Scientist: The target is ATP phosphoribosyltransferase from leotiomyceta: MTAPLQKFKLIFFVPASALTPCKAAIFSAGAGRYPGYTECCFTSRGTGQFRPIEGADPHIGKVGALEEVDEWRVETVCVGRETVGRVVEALKKAHPYEEPAYDVYRMEDF

The starting minibinder is: SLLDYFKKKYPDYDPYPPFEFENNILFVARPKGEDDEDIYYIFVFTFTEDENGNLSAEEEIFKAKKQRR

Structure prediction before any mutation:
Amino acid sequence: MTAPLQKFKLIFFVPASALTPCKAAIFSAGAGRYPGYTECCFTSRGTGQFRPIEGADPHIGKVGALEEVDEWRVETVCVGRETVGRVVEALKKAHPYEEPAYDVYRMEDF
Amino acid sequence: SLLDYFKKKYPDYDPYPPFEFENNILFVARPKGEDDEDIYYIFVFTFTEDENGNLSAEEEIFKAKKQRR
């Protein structure tokens, strides 16, 4: 019997217009799979913020001004390094931003 | 190949190499001749086999547009 695969939590942020296609892309790549269940995730709406500083070249906002953007936060589980790697690449191809905001965390097995 | 299959079915699109997992195939493609260079499409294929061994496909197609921050 081989060791269980490492689980990873993927969290990403996306504008409302791209929520559904990005979820479809990551699920088709293997995210959110459990015995008996597919397309598993938690989705929440929130407000992202940032303040561009001197030397920035912002497409949105002005240097020094606090910017706030409505966006959706999606959390899902990926089982194994091969899966999370494939899922992140699928997310990048589907996402409307050139550099999507996402995080990958290793999950402990309690 | 899956790329050749896609190109035959959707000749008006330029696809990236597909992502495959189990019975799912994801293509991301740009439309040929589109004036707006930010437009792209996401094709999700889900293949299933019935009791008789017949293969069928469900397709979802999403139009998307690149956005800049």

Colleague: Nothing here is measured; all structures and outcomes are computed predictions.

Scientist: The first trial is Y16E, in a binder loop where the tyrosine only grazes target K93. Is the variant predicted to outperform the starting design at binding?

Colleague: Yes, by a wide margin, and it becomes the current lead. E16 also only grazes K93, so the contacts don't explain the gain. Attraction between the new negative charge and the lysine may contribute.

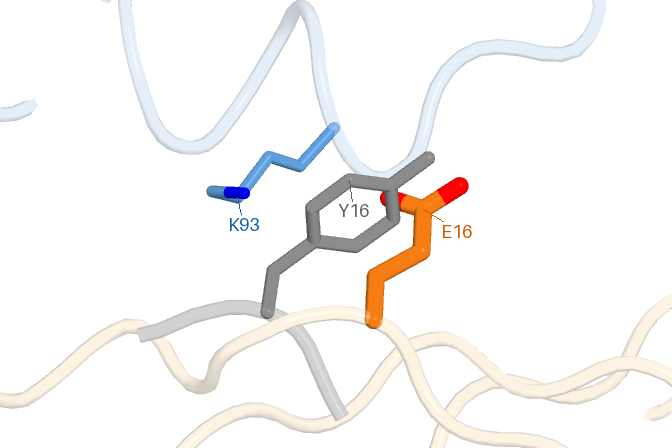
Y16E beside target K93, with the old side chain gray, the new one orange and target residues blue. Here and below, any dashes link polar atoms that lie close in one sampled model; the text follows the consensus of the predictions, so the two can differ.

Scientist: Binder Y13, in the first strand, has no stable contact with the target. Does Y13F make the binder less effective in the predictions?

Colleague: No, about equally effective, so the current lead stays. F13 makes no lasting contact either, and the hydroxyl seems to matter little.

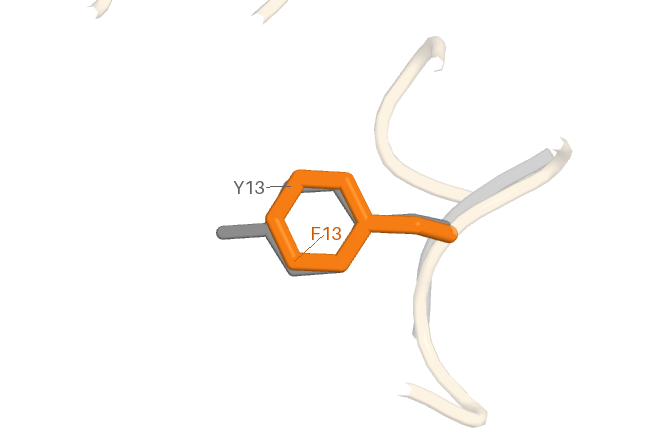
Y13F, with no target residue near enough to draw.

Scientist: In the binder's fifth strand, F62 rests against T20, P21 and A24 on a target helix. Does F62R weaken predicted binding?

Colleague: Yes, greatly. R62 keeps T20 and P21 but loses A24, although binder V44 now reaches that alanine. A flexible, charged side chain is probably a poor substitute for a ring on this largely nonpolar patch.

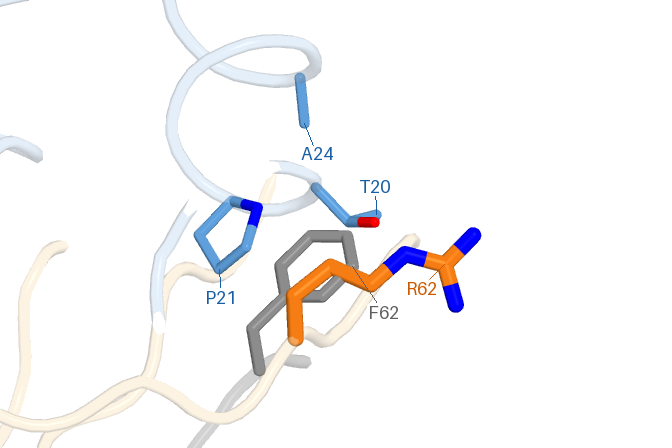
F62R with target T20, P21 and A24.

Scientist: L26, in the binder's third strand, lies against target K93. What does L26D do to predicted affinity?

Colleague: It lowers it sharply. D26 hydrogen-bonds to target S28 and no longer touches K93. The likely cost is putting a carboxylate where a hydrocarbon sat, since one hydrogen bond seldom repays stripping water from a charge.

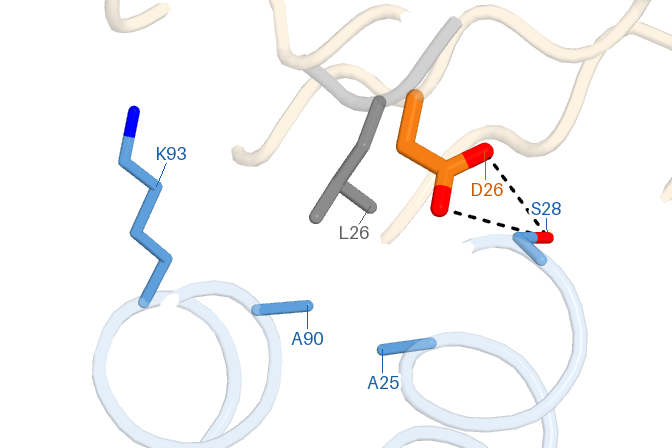
L26D with target A25, S28, A90 and K93.

Scientist: Next is N24Q+R69I. Binder N24, in the third strand, touches target S28 and hydrogen-bonds to its backbone. The binder's terminal R69 meets target F50 and Y97 and forms a salt bridge with E71. Is this variant expected to beat the current lead?

Colleague: No, it underperforms. Q24 touches S28 without the hydrogen bond. I69 keeps F50 and Y97 and adds target I60 and a backbone hydrogen bond with H59, but the salt bridge is gone. Either lost polar interaction could be responsible.

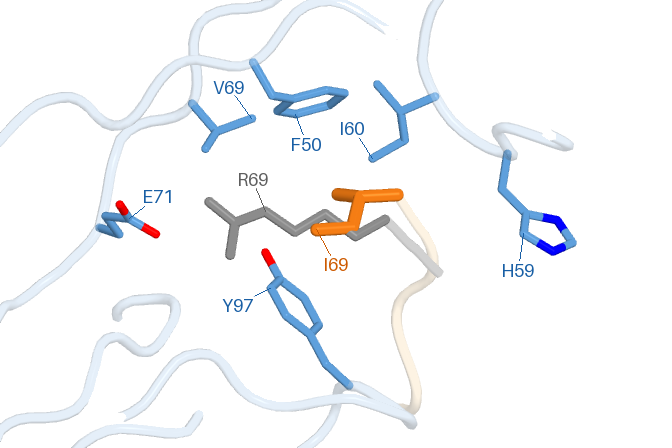
R69I with target F50, H59, I60, V69, E71 and Y97.

Scientist: Binder L2, in the helix, has no persistent target contact, and E60, in the fifth strand, just brushes target A24. Does L2Y+E60K make modelled binding less effective?

Colleague: No, it is much the same, and neither mutation is kept. Y2 stays off the interface, while K60 only skims target E39. Both positions seem too peripheral to matter much.

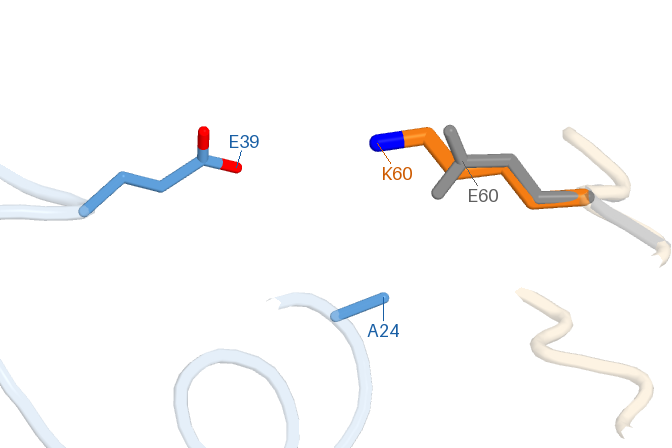
E60K with target A24 and E39.

Scientist: F21, in the binder's second strand, sits against target A29 and R86. Is F21Q predicted to give a weaker binder?

Colleague: Yes, a much weaker one. Q21 still touches A29 and hydrogen-bonds to R86. That bond apparently cannot replace a broad ring covering the alanine and the arginine's side chain.

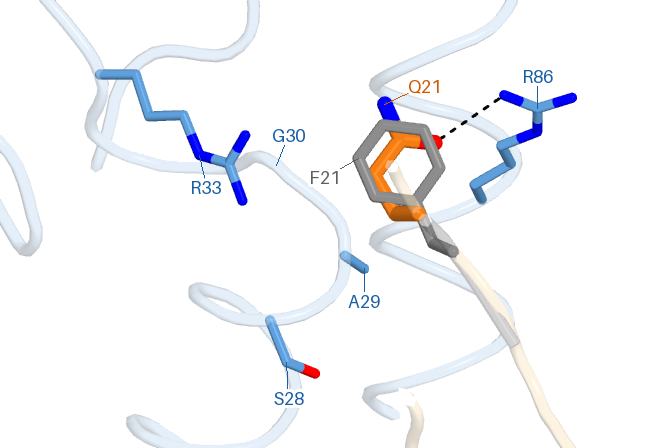
F21Q with target S28, A29, G30, R33 and R86.

Scientist: F21Y+N24D changes that same ring and the asparagine bonded to target S28's backbone. What happens to computed affinity?

Colleague: It falls. Y21 touches target A29, G30, R33 and R86, and D24 forms a salt bridge with R33. But the S28 hydrogen bond disappears, and binder F19 loses A29 and R86. Aspartate lacks asparagine's side-chain hydrogen-bond donor, which may matter, though the two mutations' effects can't be separated.

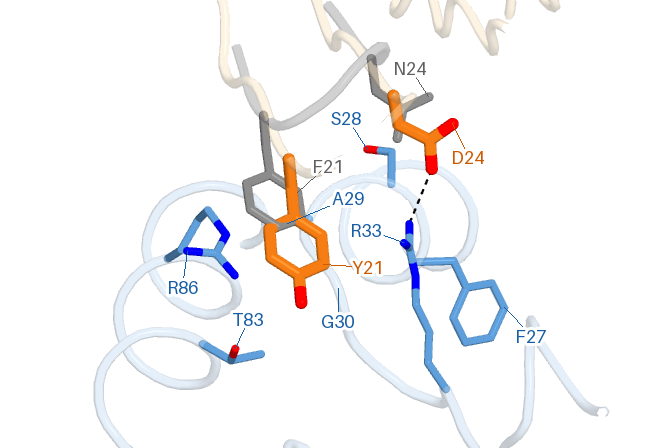
F21Y+N24D with nearby target residues, including S28, A29, G30, R33 and R86.

Scientist: In the binder's tail, Q67 touches target P15, P96 and Y97 and shares a backbone hydrogen bond with P96, while R68 leans on target H59. Does Q67V+R68E outperform the current lead in the predictions?

Colleague: No, it does worse. V67 keeps only P15, and E68 hardly reaches target H59 and I60. The tail seems to loosen, whether from the branched valine, the charge reversal or both.

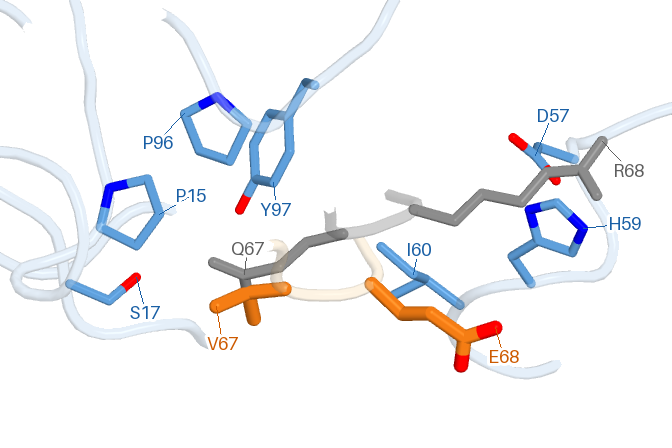
Q67V+R68E with target P15, S17, D57, H59, I60, P96 and Y97.

Scientist: Back to binder F62, on target T20, P21 and A24. Is F62V expected to make the binder less effective?

Colleague: Yes, far less. Like arginine, valine keeps T20 and P21 and loses A24. Binder Q67 also loses its backbone bond with target P96. Being nonpolar is apparently not enough here; the ring's size and shape probably count.

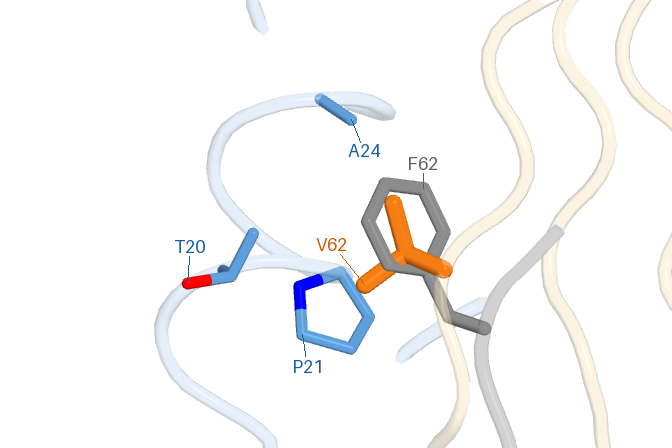
F62V with target T20, P21 and A24.

Scientist: Y40, in the binder's fourth strand, hydrogen-bonds to the target backbone at A94 and H95. Does Y40H weaken modelled binding?

Colleague: Yes. H40 makes no stable target contact, although binder K66 picks up target H95 and P96. Histidine is probably too short to reach the backbone that the tyrosine hydroxyl engages.

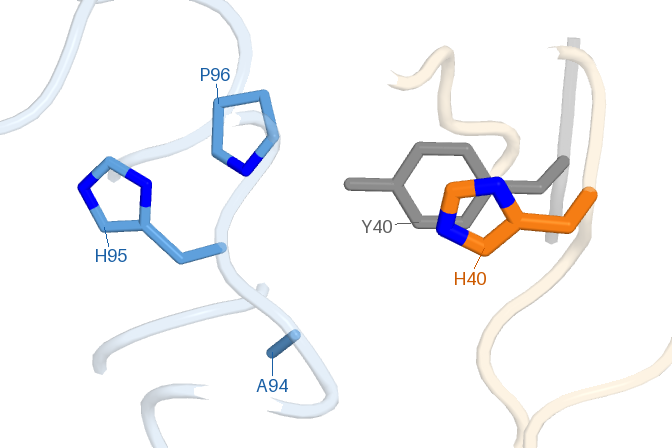
Y40H with target A94, H95 and P96.

Scientist: Binder E22, in a loop, forms a salt bridge with target R33, and I42, in the fourth strand, contacts target P21 and A94. What does E22R+I42V do to predicted affinity?

Colleague: It lowers it. R22 puts a positive charge beside R33, while V42 retains both contacts. Turning attraction into repulsion is the likelier cause, though this trial doesn't isolate it.

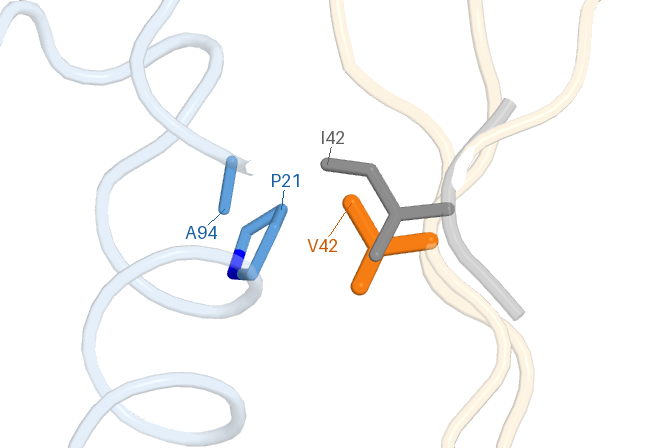
I42V with target P21 and A94.

Scientist: Y13F+I25A alters the binder's first and third strands, at residues with no lasting target contact. Is it predicted to outperform the current lead?

Colleague: Yes, and both mutations join Y16E in the current lead. Neither new residue engages the target. Elsewhere, binder V44 gains target A24 and binder R69 loses target F50, which offers no clear explanation. Since Y13F alone changes little, I25A or the combination may alter how the sheet settles.

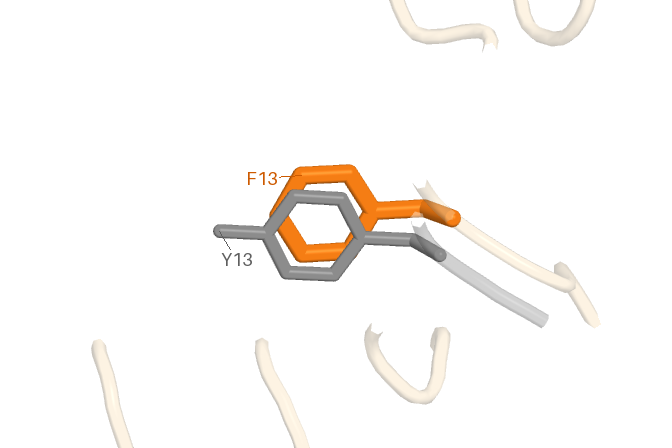
Y13F, with no target residue within drawing range.

Scientist: F19, in the binder's second strand, spans target A29, R86, E89, A90 and K93. Does F19V render the binder less effective in the model?

Colleague: No, more effective, so the current lead takes on F19V. Valine gives up A29 but keeps the rest, all along one target helix. It favors strand conformations and may fit more comfortably against that helix, though the contacts alone don't show why it helps.

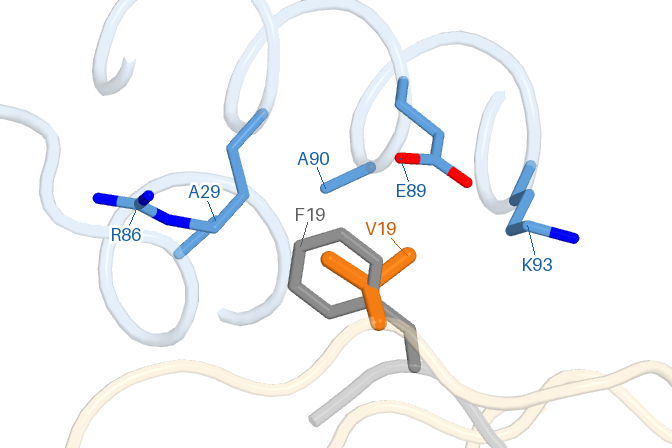
F19V with target A29, R86, E89, A90 and K93.

Scientist: Now I42V alone, where the isoleucine touches target P21 and A94. Is predicted binding weaker?

Colleague: No, essentially unchanged, and the current lead keeps I42. Valine holds both contacts, so the extra carbon seems dispensable. That points further toward E22R as the trouble in the earlier pair, although the surrounding design now differs.

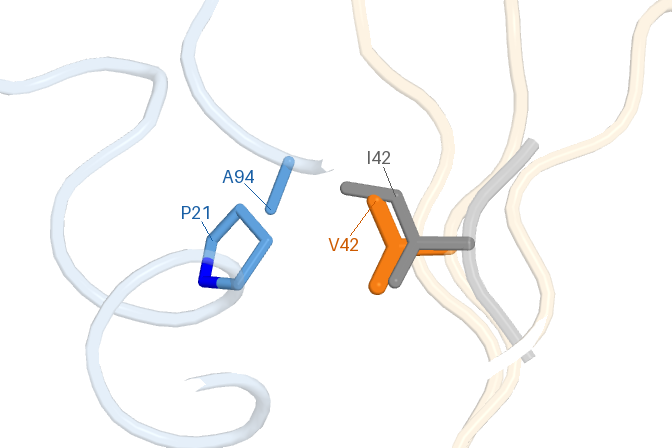
I42V beside target P21 and A94.

Scientist: In the current lead, L26 touches target A25 and A90. Binder Q67 contacts target P96 and Y97, with hydrogen bonds to S17 and the P96 backbone. How does L26W+Q67L affect computed affinity?

Colleague: It drops steeply. W26 extends to target K93 and A94, while binder E16 loses the salt bridge it now has with K93, and binder V19 loses target R86 and E89. L67 trades S17 for target P15 and keeps the backbone bond. The bulky tryptophan may crowd its neighbors, but either mutation could contribute.

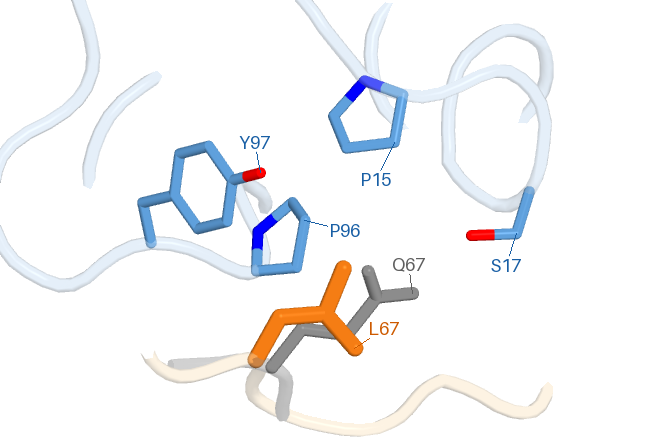
Q67L with target P15, S17, P96 and Y97.

Scientist: Q67M replaces that same glutamine at target S17, P96 and Y97. Is it expected to bind better than the current lead?

Colleague: No, they perform alike, and Q67 stays. Methionine makes the same contacts as leucine, including the backbone bond. The S17 hydrogen bond thus looks optional, which casts more suspicion on L26W in the previous trial.

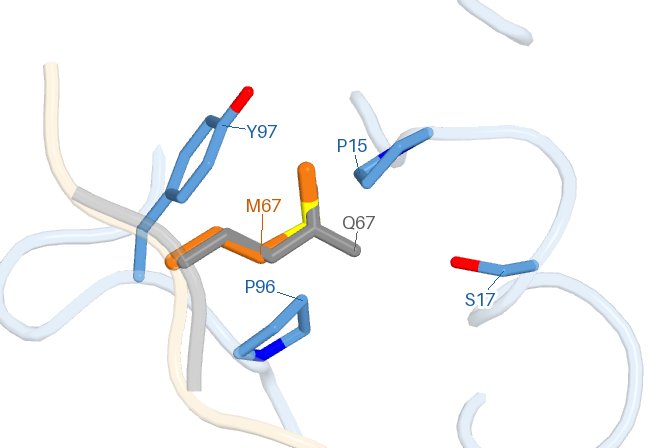
Q67M with target P15, S17, P96 and Y97.

Scientist: Binder E20, in the second strand, scarcely reaches target R86. Does E20Q make predicted binding less effective?

Colleague: No, about equally effective, and it isn't kept. Q20 is just as marginal to R86, so the charge probably contributes little.

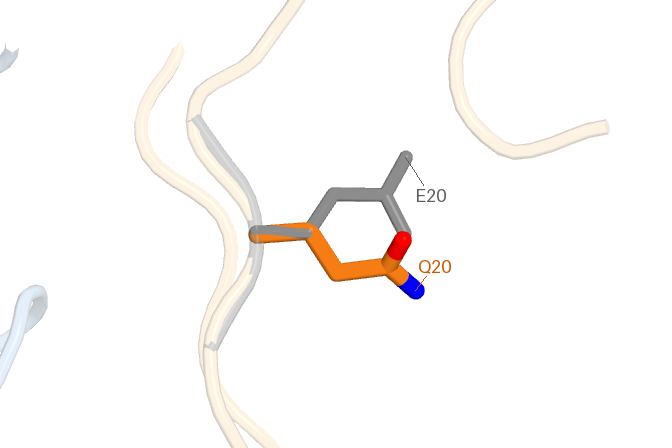
E20Q, with no target residue close enough to show.

Scientist: In the binder's tail, R68 rests on target H59. Does R68L make a weaker binder in the predictions?

Colleague: No, binding holds steady, and the current lead stands. L68 also rests on H59, although binder R69 loses target I60. A hydrocarbon surface seems sufficient here, without the positive charge.

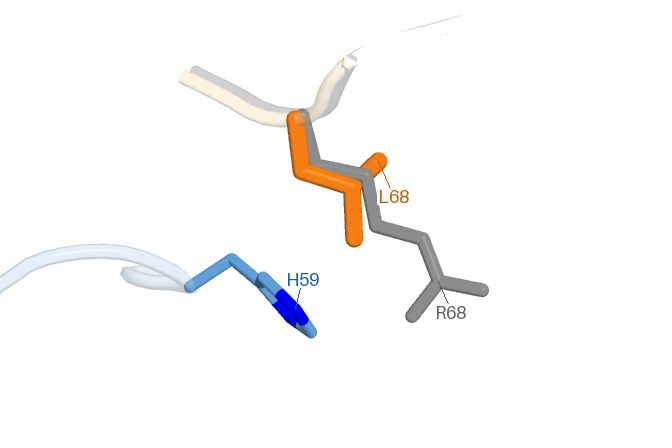
R68L with target H59.

Scientist: Which design comes out best overall?

Colleague: Y13F+Y16E+F19V+I25A, which is predicted to bind far better than the start and has a confidently modelled interface. Its sequence is: SLLDYFKKKYPDFDPEPPVEFENNALFVARPKGEDDEDIYYIFVFTFTEDENGNLSAEEEIFKAKKQRR

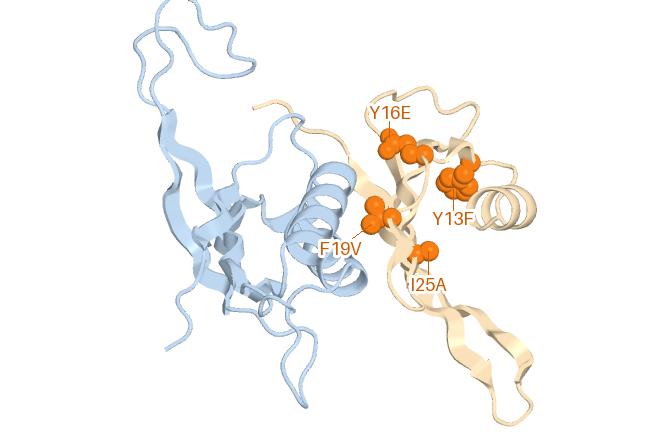
The final complex, with the target pale blue, the binder pale orange and the side chains of Y13F+Y16E+F19V+I25A as orange spheres.

Scientist: What does this target want from a binder?

Colleague: The predictions favor a sheet that lays suitably sized nonpolar side chains on the target's helices. That means phenylalanine at binder position 62 over target T20, P21 and A24, another at 21 against target A29 and R86, and leucine at 26 by target A25 and A90. Valine is preferred to phenylalanine at 19, and either isoleucine or valine serves at 42.

Around that core, they favor binder E16 and E22 near target K93 and R33, respectively, and binder N24 and Y40 bonding to the target backbone. Position 67 seems to need a residue that preserves the backbone bond with target P96. Away from direct contact, binder F13 and A25 together help for unclear reasons.

They disfavor arginine or valine at 62, glutamine at 21, aspartate at 26 and histidine at 40. Paired mutations also suggest avoiding tryptophan at 26 and a positive charge beside target R33. A new hydrogen bond or extra contact is not expected to help when it costs a well-fitted nonpolar side chain.